The target was a SUF system NifU family Fe-S cluster assembly protein from the bacterial candidate phyla.

Target sequence: MNSIYQEIILEHYKNPHNFGTIKDPTKKTSAANPLCGDEIEIAILFKKNKVEEIKFKGRGCAISQASASILTDFVLGKVKDDLKKLDKDFMIKLLGIELGPNRIKCALLSLEALHKLIV

Starting minibinder sequence: GLRAKAVSKFKESQVYLQLGNYKKTEKAAKEALRFYGPKDEKVREMAEHLIRLFNERNFAEMDRKLMEYIEELSQ

Co-folded model of the target and the binder:
Amino acid sequence: MNSIYQEIILEHYKNPHNFGTIKDPTKKTSAANPLCGDEIEIAILFKKNKVEEIKFKGRGCAISQASASILTDFVLGKVKDDLKKLDKDFMIKLLGIELGPNRIKCALLSLEALHKLIV
Amino acid sequence: GLRAKAVSKFKESQVYLQLGNYKKTEKAAKEALRFYGPKDEKVREMAEHLIRLFNERNFAEMDRKLMEYIEELSQ
């Protein structure tokens, strides 16, 4: 059961989706975990209140990078207001794995950066 | 190339280590040594070090070295 979710995480770490930058984004923000040095930057382009384009950059543990790749895949094309509803429980379900306390912080870093983007 | 394949195995080991799957952590590190160590001395040294850290159960240092080695080989 956990092995397919672990393989998805590995694939997103090895071949991240939406990795890069946006030249003229609507908004750009970042989040960092000072304890482990993980950093995530998310840039987003909104068009007609939907996520037209989303990119992330970062460095850090495999969990933070894979989570950013998986999250950005999910939010692409979504309505801006629906992004406010995404919470910790959603993120854990999206990843499909159990994480210890320190790895939960890694998994949530991209969501933290995303929440800063939306009012 | 050979180093890209080694990086893929180190990334595999790192993901499983961070997820607590120690059997797959060890398997990936040993495969990096077995398949790519004979052809590249630096990969061999890195994989041997990772396996030593695994055997010592020094998983915090293993995780740091995996990040370091992946970055170094990916340049």

All complexes described here were modelled, and the binding outcomes drawn from them are predictions rather than measurements.

## Candidate 1

Phenylalanine in place of the binder's Gln14: a better predicted binder. In the binder's first helix, glutamine had packed against target Tyr13 and hydrogen-bonded to it. Phenylalanine gave up the bond but touched target Tyr13, Cys61 and Ala62, while binder Val15 also reached Ala62. Broader nonpolar contact probably outweighed the loss. This became the working design.

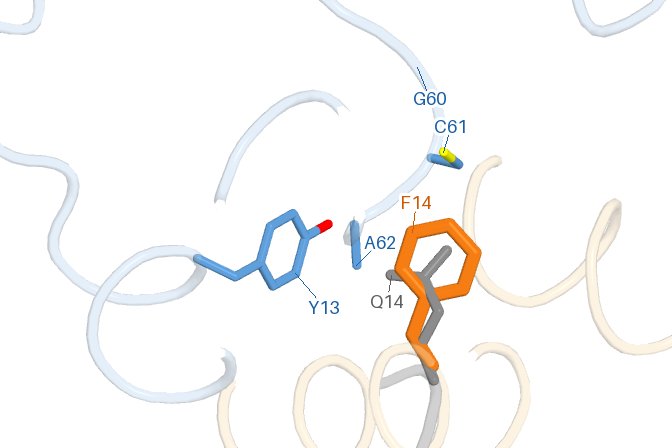
Phenylalanine (orange) in place of Gln14 (gray), with target Tyr13, Gly60, Cys61 and Ala62 (blue). Here and below, any dashes link polar atoms that lie close in one sampled model; a bond that most other predictions lack is treated as absent in the text.

## Candidate 2

The variant with glutamine in place of Glu12 was compared with the working design, and its predicted binding was judged far worse. Either side chain rested on target Leu10, so the contacts did not explain the drop, although the lost negative charge may have mattered. Glutamate stayed.

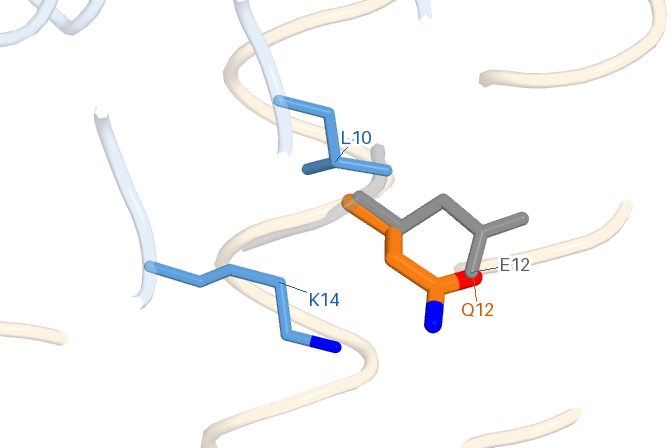
Glutamine in place of Glu12, with target Leu10 and Lys14.

## Candidate 3

Glutamate in place of Gln18, with isoleucine in place of Lys42, seemed to leave predicted affinity higher. Glutamate preserved glutamine's packing against target Cys61, Ala62, Ile63 and Arg103, and its hydrogen bonds to the Ala62 and Ile63 backbone. It added a salt bridge to Arg103, and binder Glu12 gained one to target Lys14.

Position 42, in the third helix, made no lasting target contact in either form. Charge pairing was the likelier explanation, but the substitutions were not tested separately. Both were carried forward.

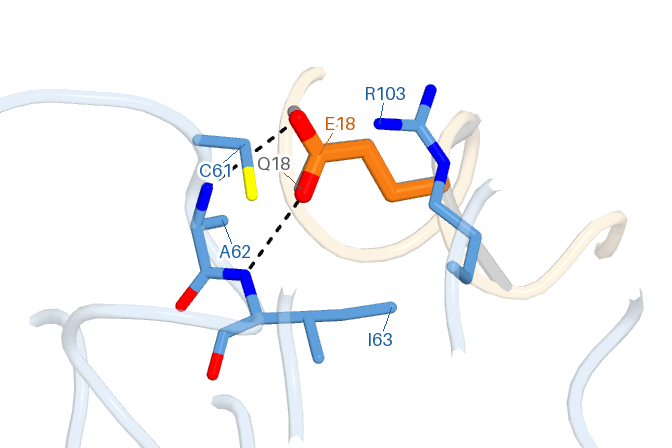
Glutamate in place of Gln18, with target Cys61, Ala62, Ile63 and Arg103.

## Candidate 4

Aspartate in place of Glu12, with glutamate in place of Phe35, was predicted to favor binding. The shorter aspartate no longer lay against target Leu10 but kept the salt bridge to target Lys14, suggesting that charge mattered more than packing there. Neither residue at position 35, in the second helix, steadily engaged the target. The gain could not be assigned to either substitution, and both entered the working design.

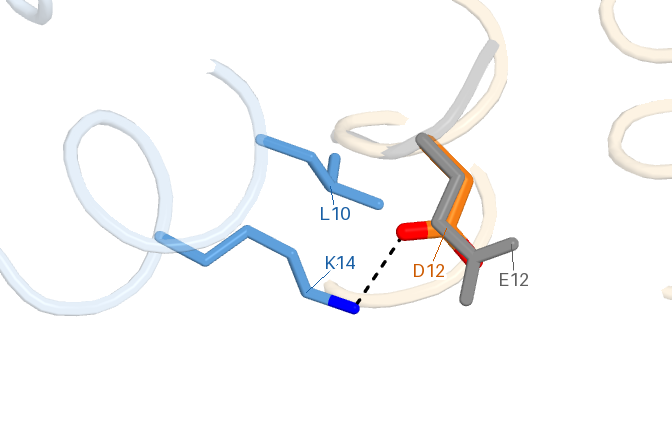
Aspartate in place of Glu12, with target Leu10 and Lys14.

## Candidate 5

Methionine in place of Val15 and valine in place of Ile70 drew a prediction of worse binding. Methionine retained Val15's contacts with target Leu10, Tyr13 and Ala62 and extended to Ile9 and Ile63, but binder Leu19 lost target Ile9. Position 70, in the fourth helix, only grazed target Tyr13 before and after. Methionine may have crowded its neighbor, and neither substitution was kept.

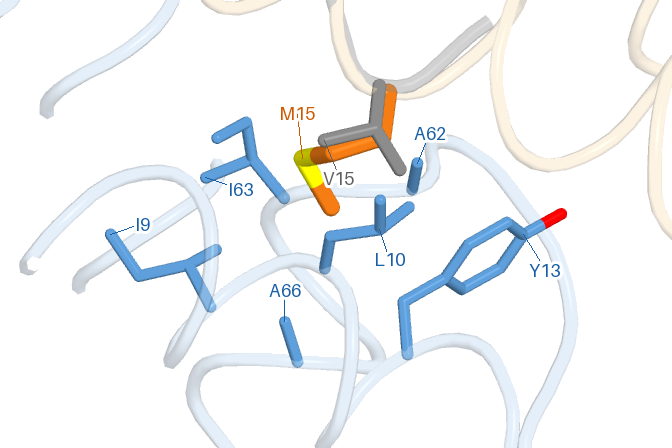
Methionine in place of Val15, with target Ile9, Leu10, Tyr13, Ala62 and Ile63.

## Candidate 6

Phenylalanine in place of Val15: a far worse predicted binder. The ring reached target Gln6 and Ile9 but left Tyr13. Binder Glu18 lost its salt bridge to target Arg103, and binder Leu19 parted from target Ile9 and Ile63. Extra bulk apparently unseated the surrounding side chains, and valine remained.

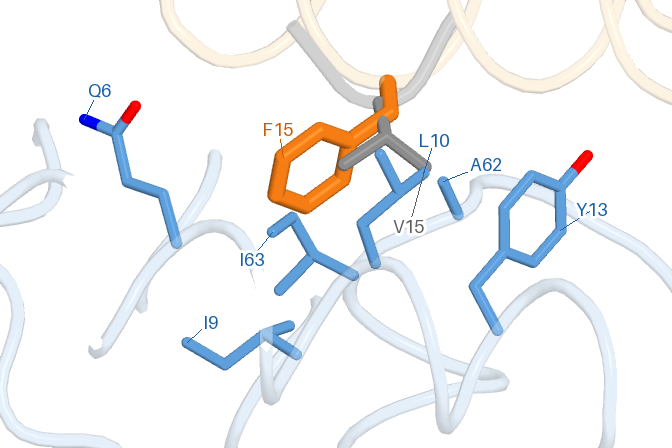
Phenylalanine in place of Val15, with target Gln6, Ile9, Leu10, Tyr13 and Ala62.

## Candidate 7

The variant with histidine in place of Asp12 and phenylalanine in place of Leu19 was assessed, and its computed binding was much worse. Aspartate had paired with target Lys14, and leucine had nestled against target Gln6, Ile9, Ile63 and Ile97. No reliable binding arrangement emerged, leaving lost charge and added bulk as conjectures. The working design stood.

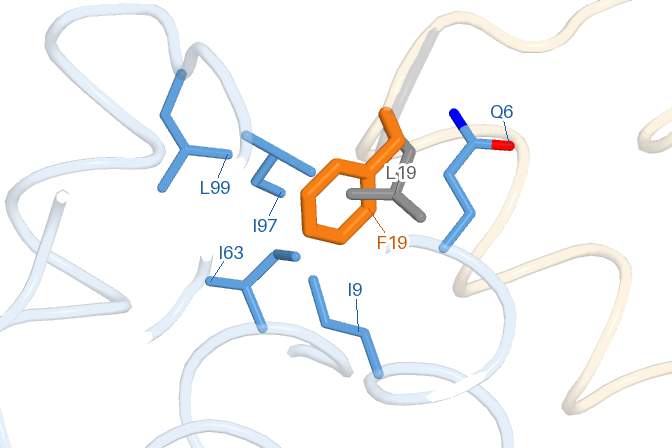
Phenylalanine in place of Leu19, overlaid on the earlier pose, with target Gln6, Ile9, Ile63 and Ile97.

## Candidate 8

Glutamine in place of Tyr16 appeared to leave predicted affinity far lower. Tyrosine, in the first helix, had leaned on target Leu10, whereas the variant could not be placed with confidence. A smaller, polar amide was plausibly a poor partner for that nonpolar side chain. Tyrosine was retained.

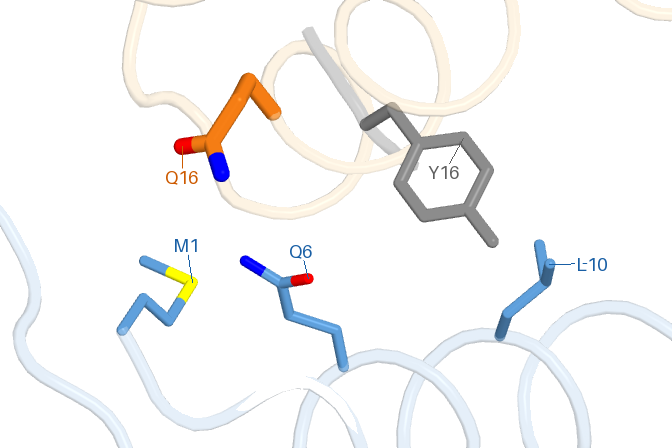
Glutamine in place of Tyr16, with target Met1, Gln6 and Leu10.

## Candidate 9

Threonine in place of Phe14 and proline in place of Glu71 strongly disfavored modelled binding. Neither new residue held a stable target contact, so the ring's packing and Glu71's salt bridge to target Arg59 disappeared. Binder Lys11 also left target Lys14, and binder Glu18 and Asp63 lost their bridges to target Arg103. Proline may additionally have disturbed the fourth helix. The pair was discarded.

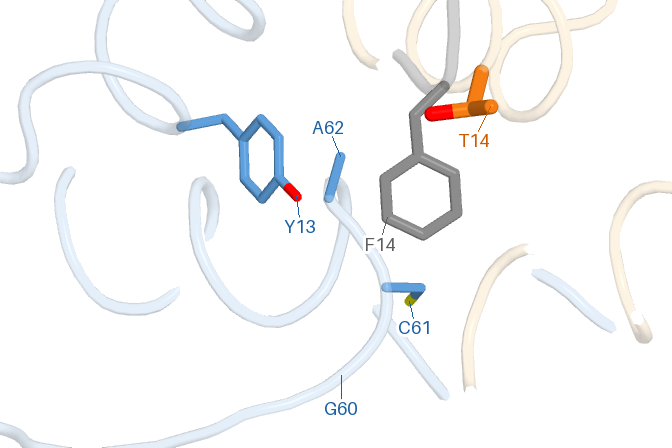
Threonine in place of Phe14, with target Tyr13, Gly60, Cys61 and Ala62.

## Candidate 10

For asparagine in place of Leu19 and glutamate in place of Asp63, the prediction was far worse binding. Leucine had covered a largely nonpolar patch, while Asp63, in the binder's fourth helix, had paired with target Arg103. The new complex was too uncertain to interpret, though a polar amide would probably suit the target's isoleucines poorly. Neither substitution was adopted.

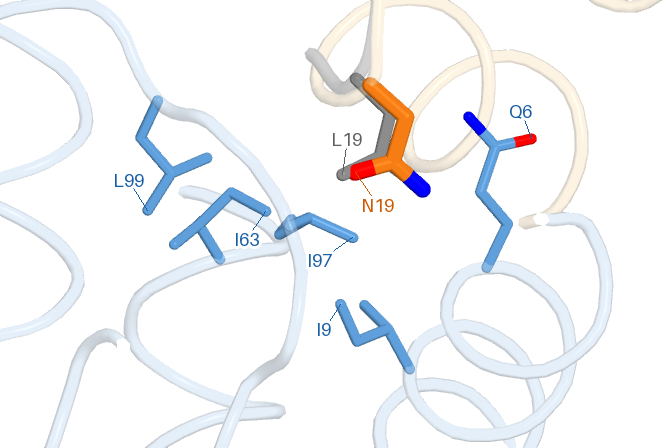
Asparagine in place of Leu19, overlaid on the earlier pose, with target Ile9, Ile63 and Ile97.

## Candidate 11

Aspartate in place of Glu18 and isoleucine in place of Leu19: a much poorer predicted binder. Aspartate still bridged to target Arg103 but lost the hydrogen bond to the Ile63 backbone and the packing against Cys61 and Ala62. Isoleucine held only target Gln6 and Ile97, and binder Glu71 lost its bridge to target Arg59. Preserving charge and hydrophobicity apparently did not compensate for altered reach and shape. Both were dropped.

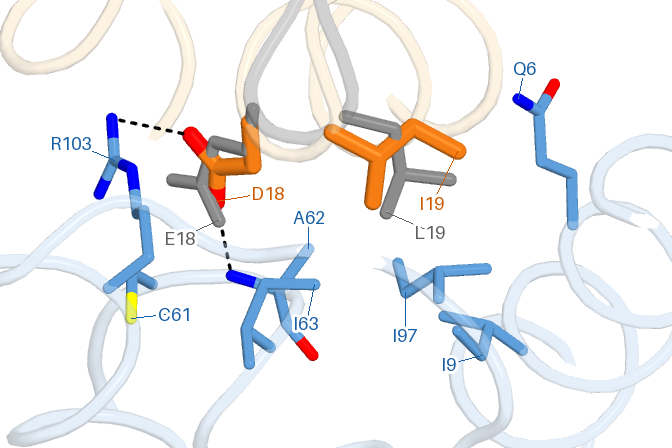
Aspartate in place of Glu18 and isoleucine in place of Leu19, with target Ile9, Ala62, Ile63 and Arg103.

## Candidate 12

The variant with histidine in place of Tyr16 was weighed against the working design, and its predicted binding was worse. Histidine merely brushed target Leu10, where tyrosine had packed, and binder Leu19 lost target Ile9. The smaller, more polar ring probably covered this surface less well. Tyrosine stayed.

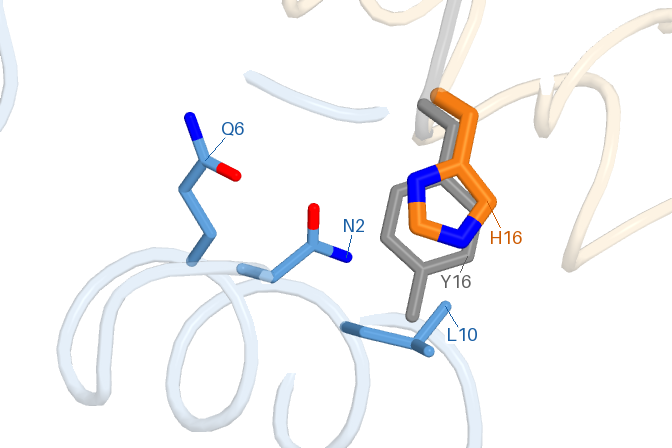
Histidine in place of Tyr16, with target Asn2, Gln6 and Leu10.

## Candidate 13

Lysine in place of both Phe14 and Met67 seemed to leave computed affinity far lower. Phenylalanine's packing against target Tyr13, Cys61 and Ala62 dwindled to glancing contact, as did methionine's against target Gly60. Charged, flexible chains were presumably poor replacements for these nonpolar groups. The working design was unchanged.

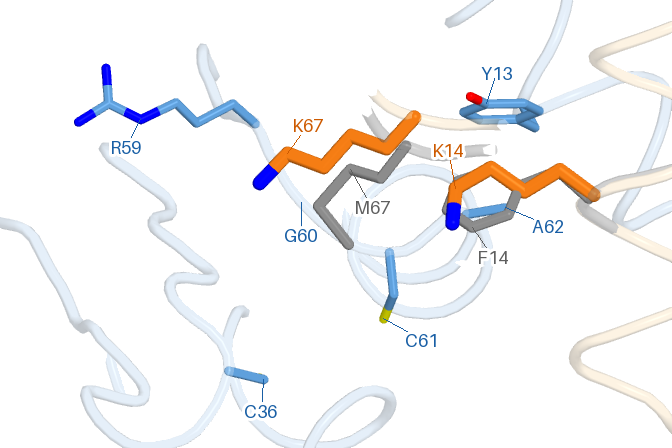
Lysine in place of Phe14 and Met67, with target Tyr13, Gly60, Cys61 and Ala62.

## Candidate 14

Arginine in place of Glu18 and asparagine in place of Glu71 were predicted to disfavor binding sharply. The glutamates had paired with target Arg103 and Arg59, respectively. The model offered no dependable geometry, but reversing one charge and removing the other plausibly spoiled the match with these arginines. Both glutamates were kept.

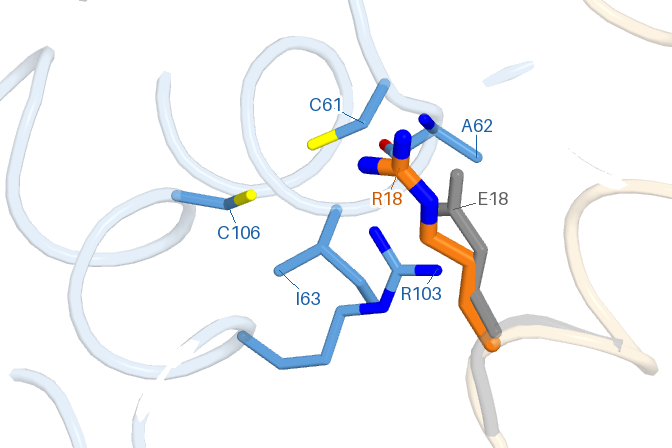
Arginine in place of Glu18, overlaid on the earlier pose, with target Ala62, Ile63 and Arg103.

## Candidate 15

Threonine in place of Val15 and lysine in place of Glu18 drew a prediction of far worse binding. The new contacts could not be established. Threonine brought a hydroxyl to a nonpolar contact, and lysine put a positive charge where glutamate had met target Arg103. Either could have contributed, and neither was retained.

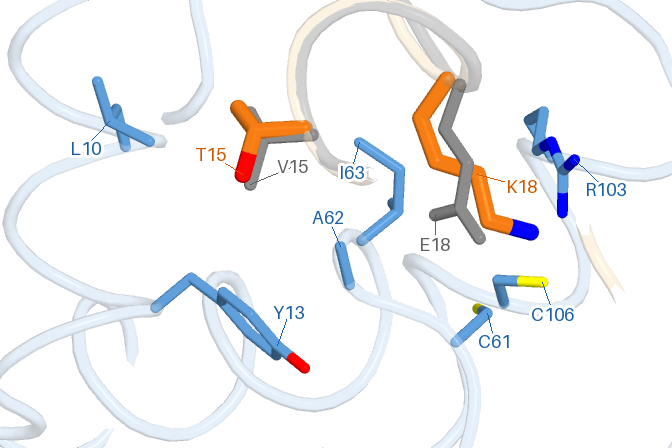
Threonine in place of Val15 and lysine in place of Glu18, overlaid on the earlier pose, with target Leu10, Tyr13 and Arg103.

## Candidate 16

Arginine in place of Tyr16 and glutamine in place of Glu71: a far weaker predicted binder. The pair removed the ring that met target Leu10 and the charge that paired with target Arg59. With the binder's placement uncertain, the cause remained unresolved. The candidate was set aside.

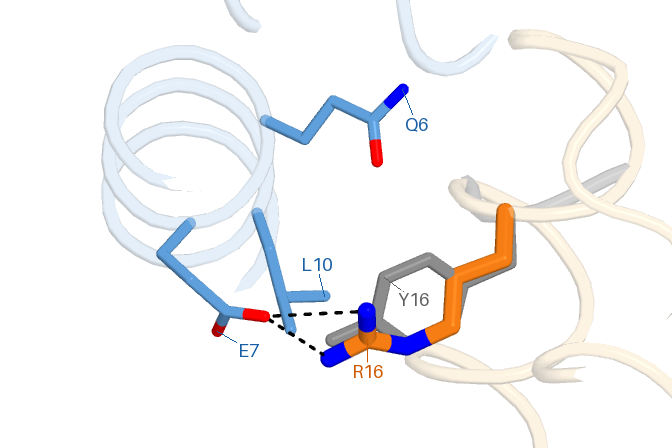
Arginine in place of Tyr16, with target Gln6, Glu7 and Leu10.

## Candidate 17

The variant with only phenylalanine in place of Leu19 was evaluated, and its modelled binding was judged far worse. The ring kept leucine's partners and added target Met1. However, binder Glu18 lost its packing against target Cys61 and Ala62 and its hydrogen bond to the Ile63 backbone. The larger side chain seemingly fitted at its neighbor's expense, and leucine remained.

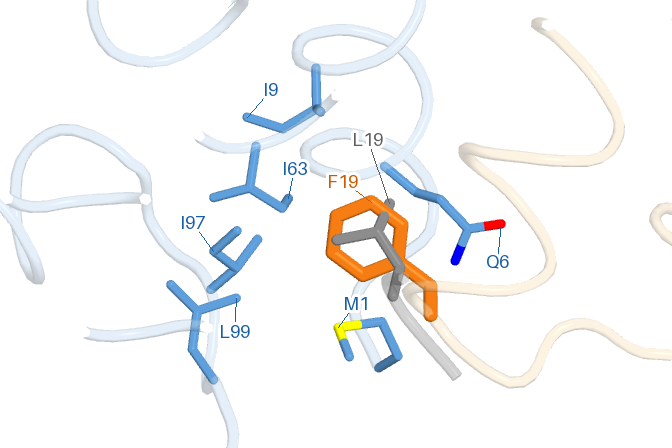
Phenylalanine in place of Leu19, with target Met1, Gln6, Ile9, Ile63 and Ile97.

## Candidate 18

Arginine in place of Val15 and glutamine in place of Met67 appeared to leave expected affinity much lower. Valine had sat among target Leu10, Tyr13 and Ala62, and methionine against target Gly60. No trustworthy complex resulted, although a long, charged chain probably fitted valine's site badly. Neither substitution was carried forward.

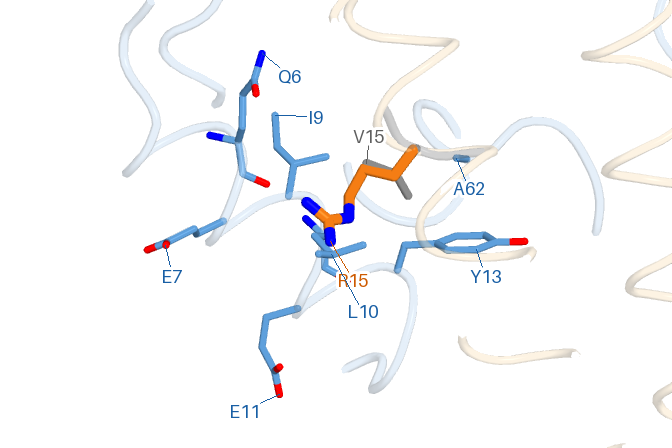
Arginine in place of Val15, overlaid on the earlier pose, with target Leu10, Tyr13 and Ala62.

## Candidate 19

Methionine in place of both Val15 and Tyr16 heavily disfavored predicted binding. The binder shifted to a different pose, with both positions leaving target Leu10. Met15 lay against target Tyr5, Ile8 and Ile70, and Met16 against target Asp73 and Phe74. Hydrophobicity alone apparently could not preserve the original fit, and the working design stood.

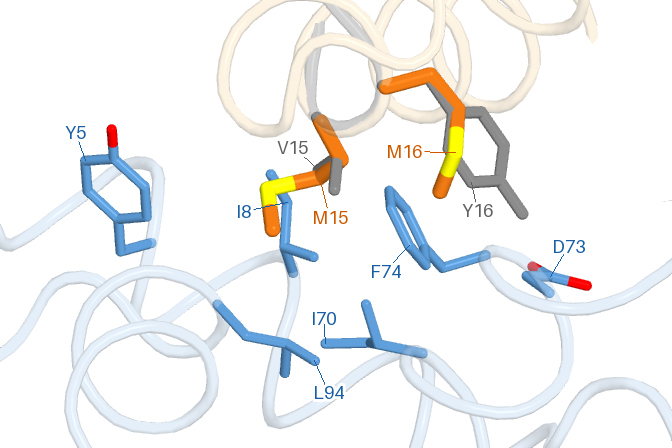
Methionine in place of Val15 and Tyr16, with the old binder overlaid on the new pose beside target Tyr5, Ile8, Ile70, Asp73 and Phe74.

## The resulting design

Candidate 4 was the best overall, predicted to bind far better than the starting design through a confidently modelled interface. It differed from the start in carrying Asp12, Phe14, Glu18, Glu35 and Ile42.

Final sequence: GLRAKAVSKFKDSFVYLELGNYKKTEKAAKEALREYGPKDEIVREMAEHLIRLFNERNFAEMDRKLMEYIEELSQ

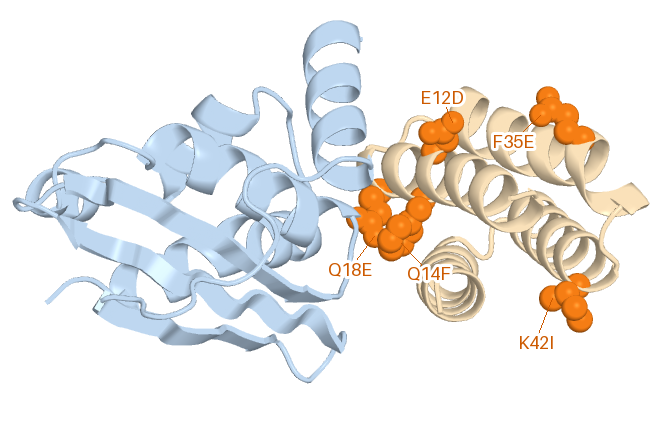
The final complex, with the target pale blue, the binder pale orange and the changed side chains as orange spheres.

The predictions favored a closely fitted nonpolar face on the binder's first helix. This meant phenylalanine at 14 against target Tyr13, Cys61 and Ala62, compact valine at 15, tyrosine at 16 over target Leu10, and leucine at 19 against target Ile9, Ile63 and Ile97.

Around that face, they favored acids opposite the target's basic residues. Glutamate at 18 reached both target Arg103 and the backbone of Ala62 and Ile63, while aspartate at 12 met target Lys14. In the fourth helix, binder Asp63 and Glu71 paired with target Arg103 and Arg59, and binder Met67 covered target Gly60, although none of these was varied alone.

The predictions argued against extra bulk at binder positions 15 and 19, smaller polar residues at 16, and loss of the charge at 12. On the evidence of paired substitutions, they also disfavored polar residues at 14 and a shorter or positive side chain at 18. A larger side chain that gained contacts while its neighbors lost theirs was consistently predicted to weaken binding.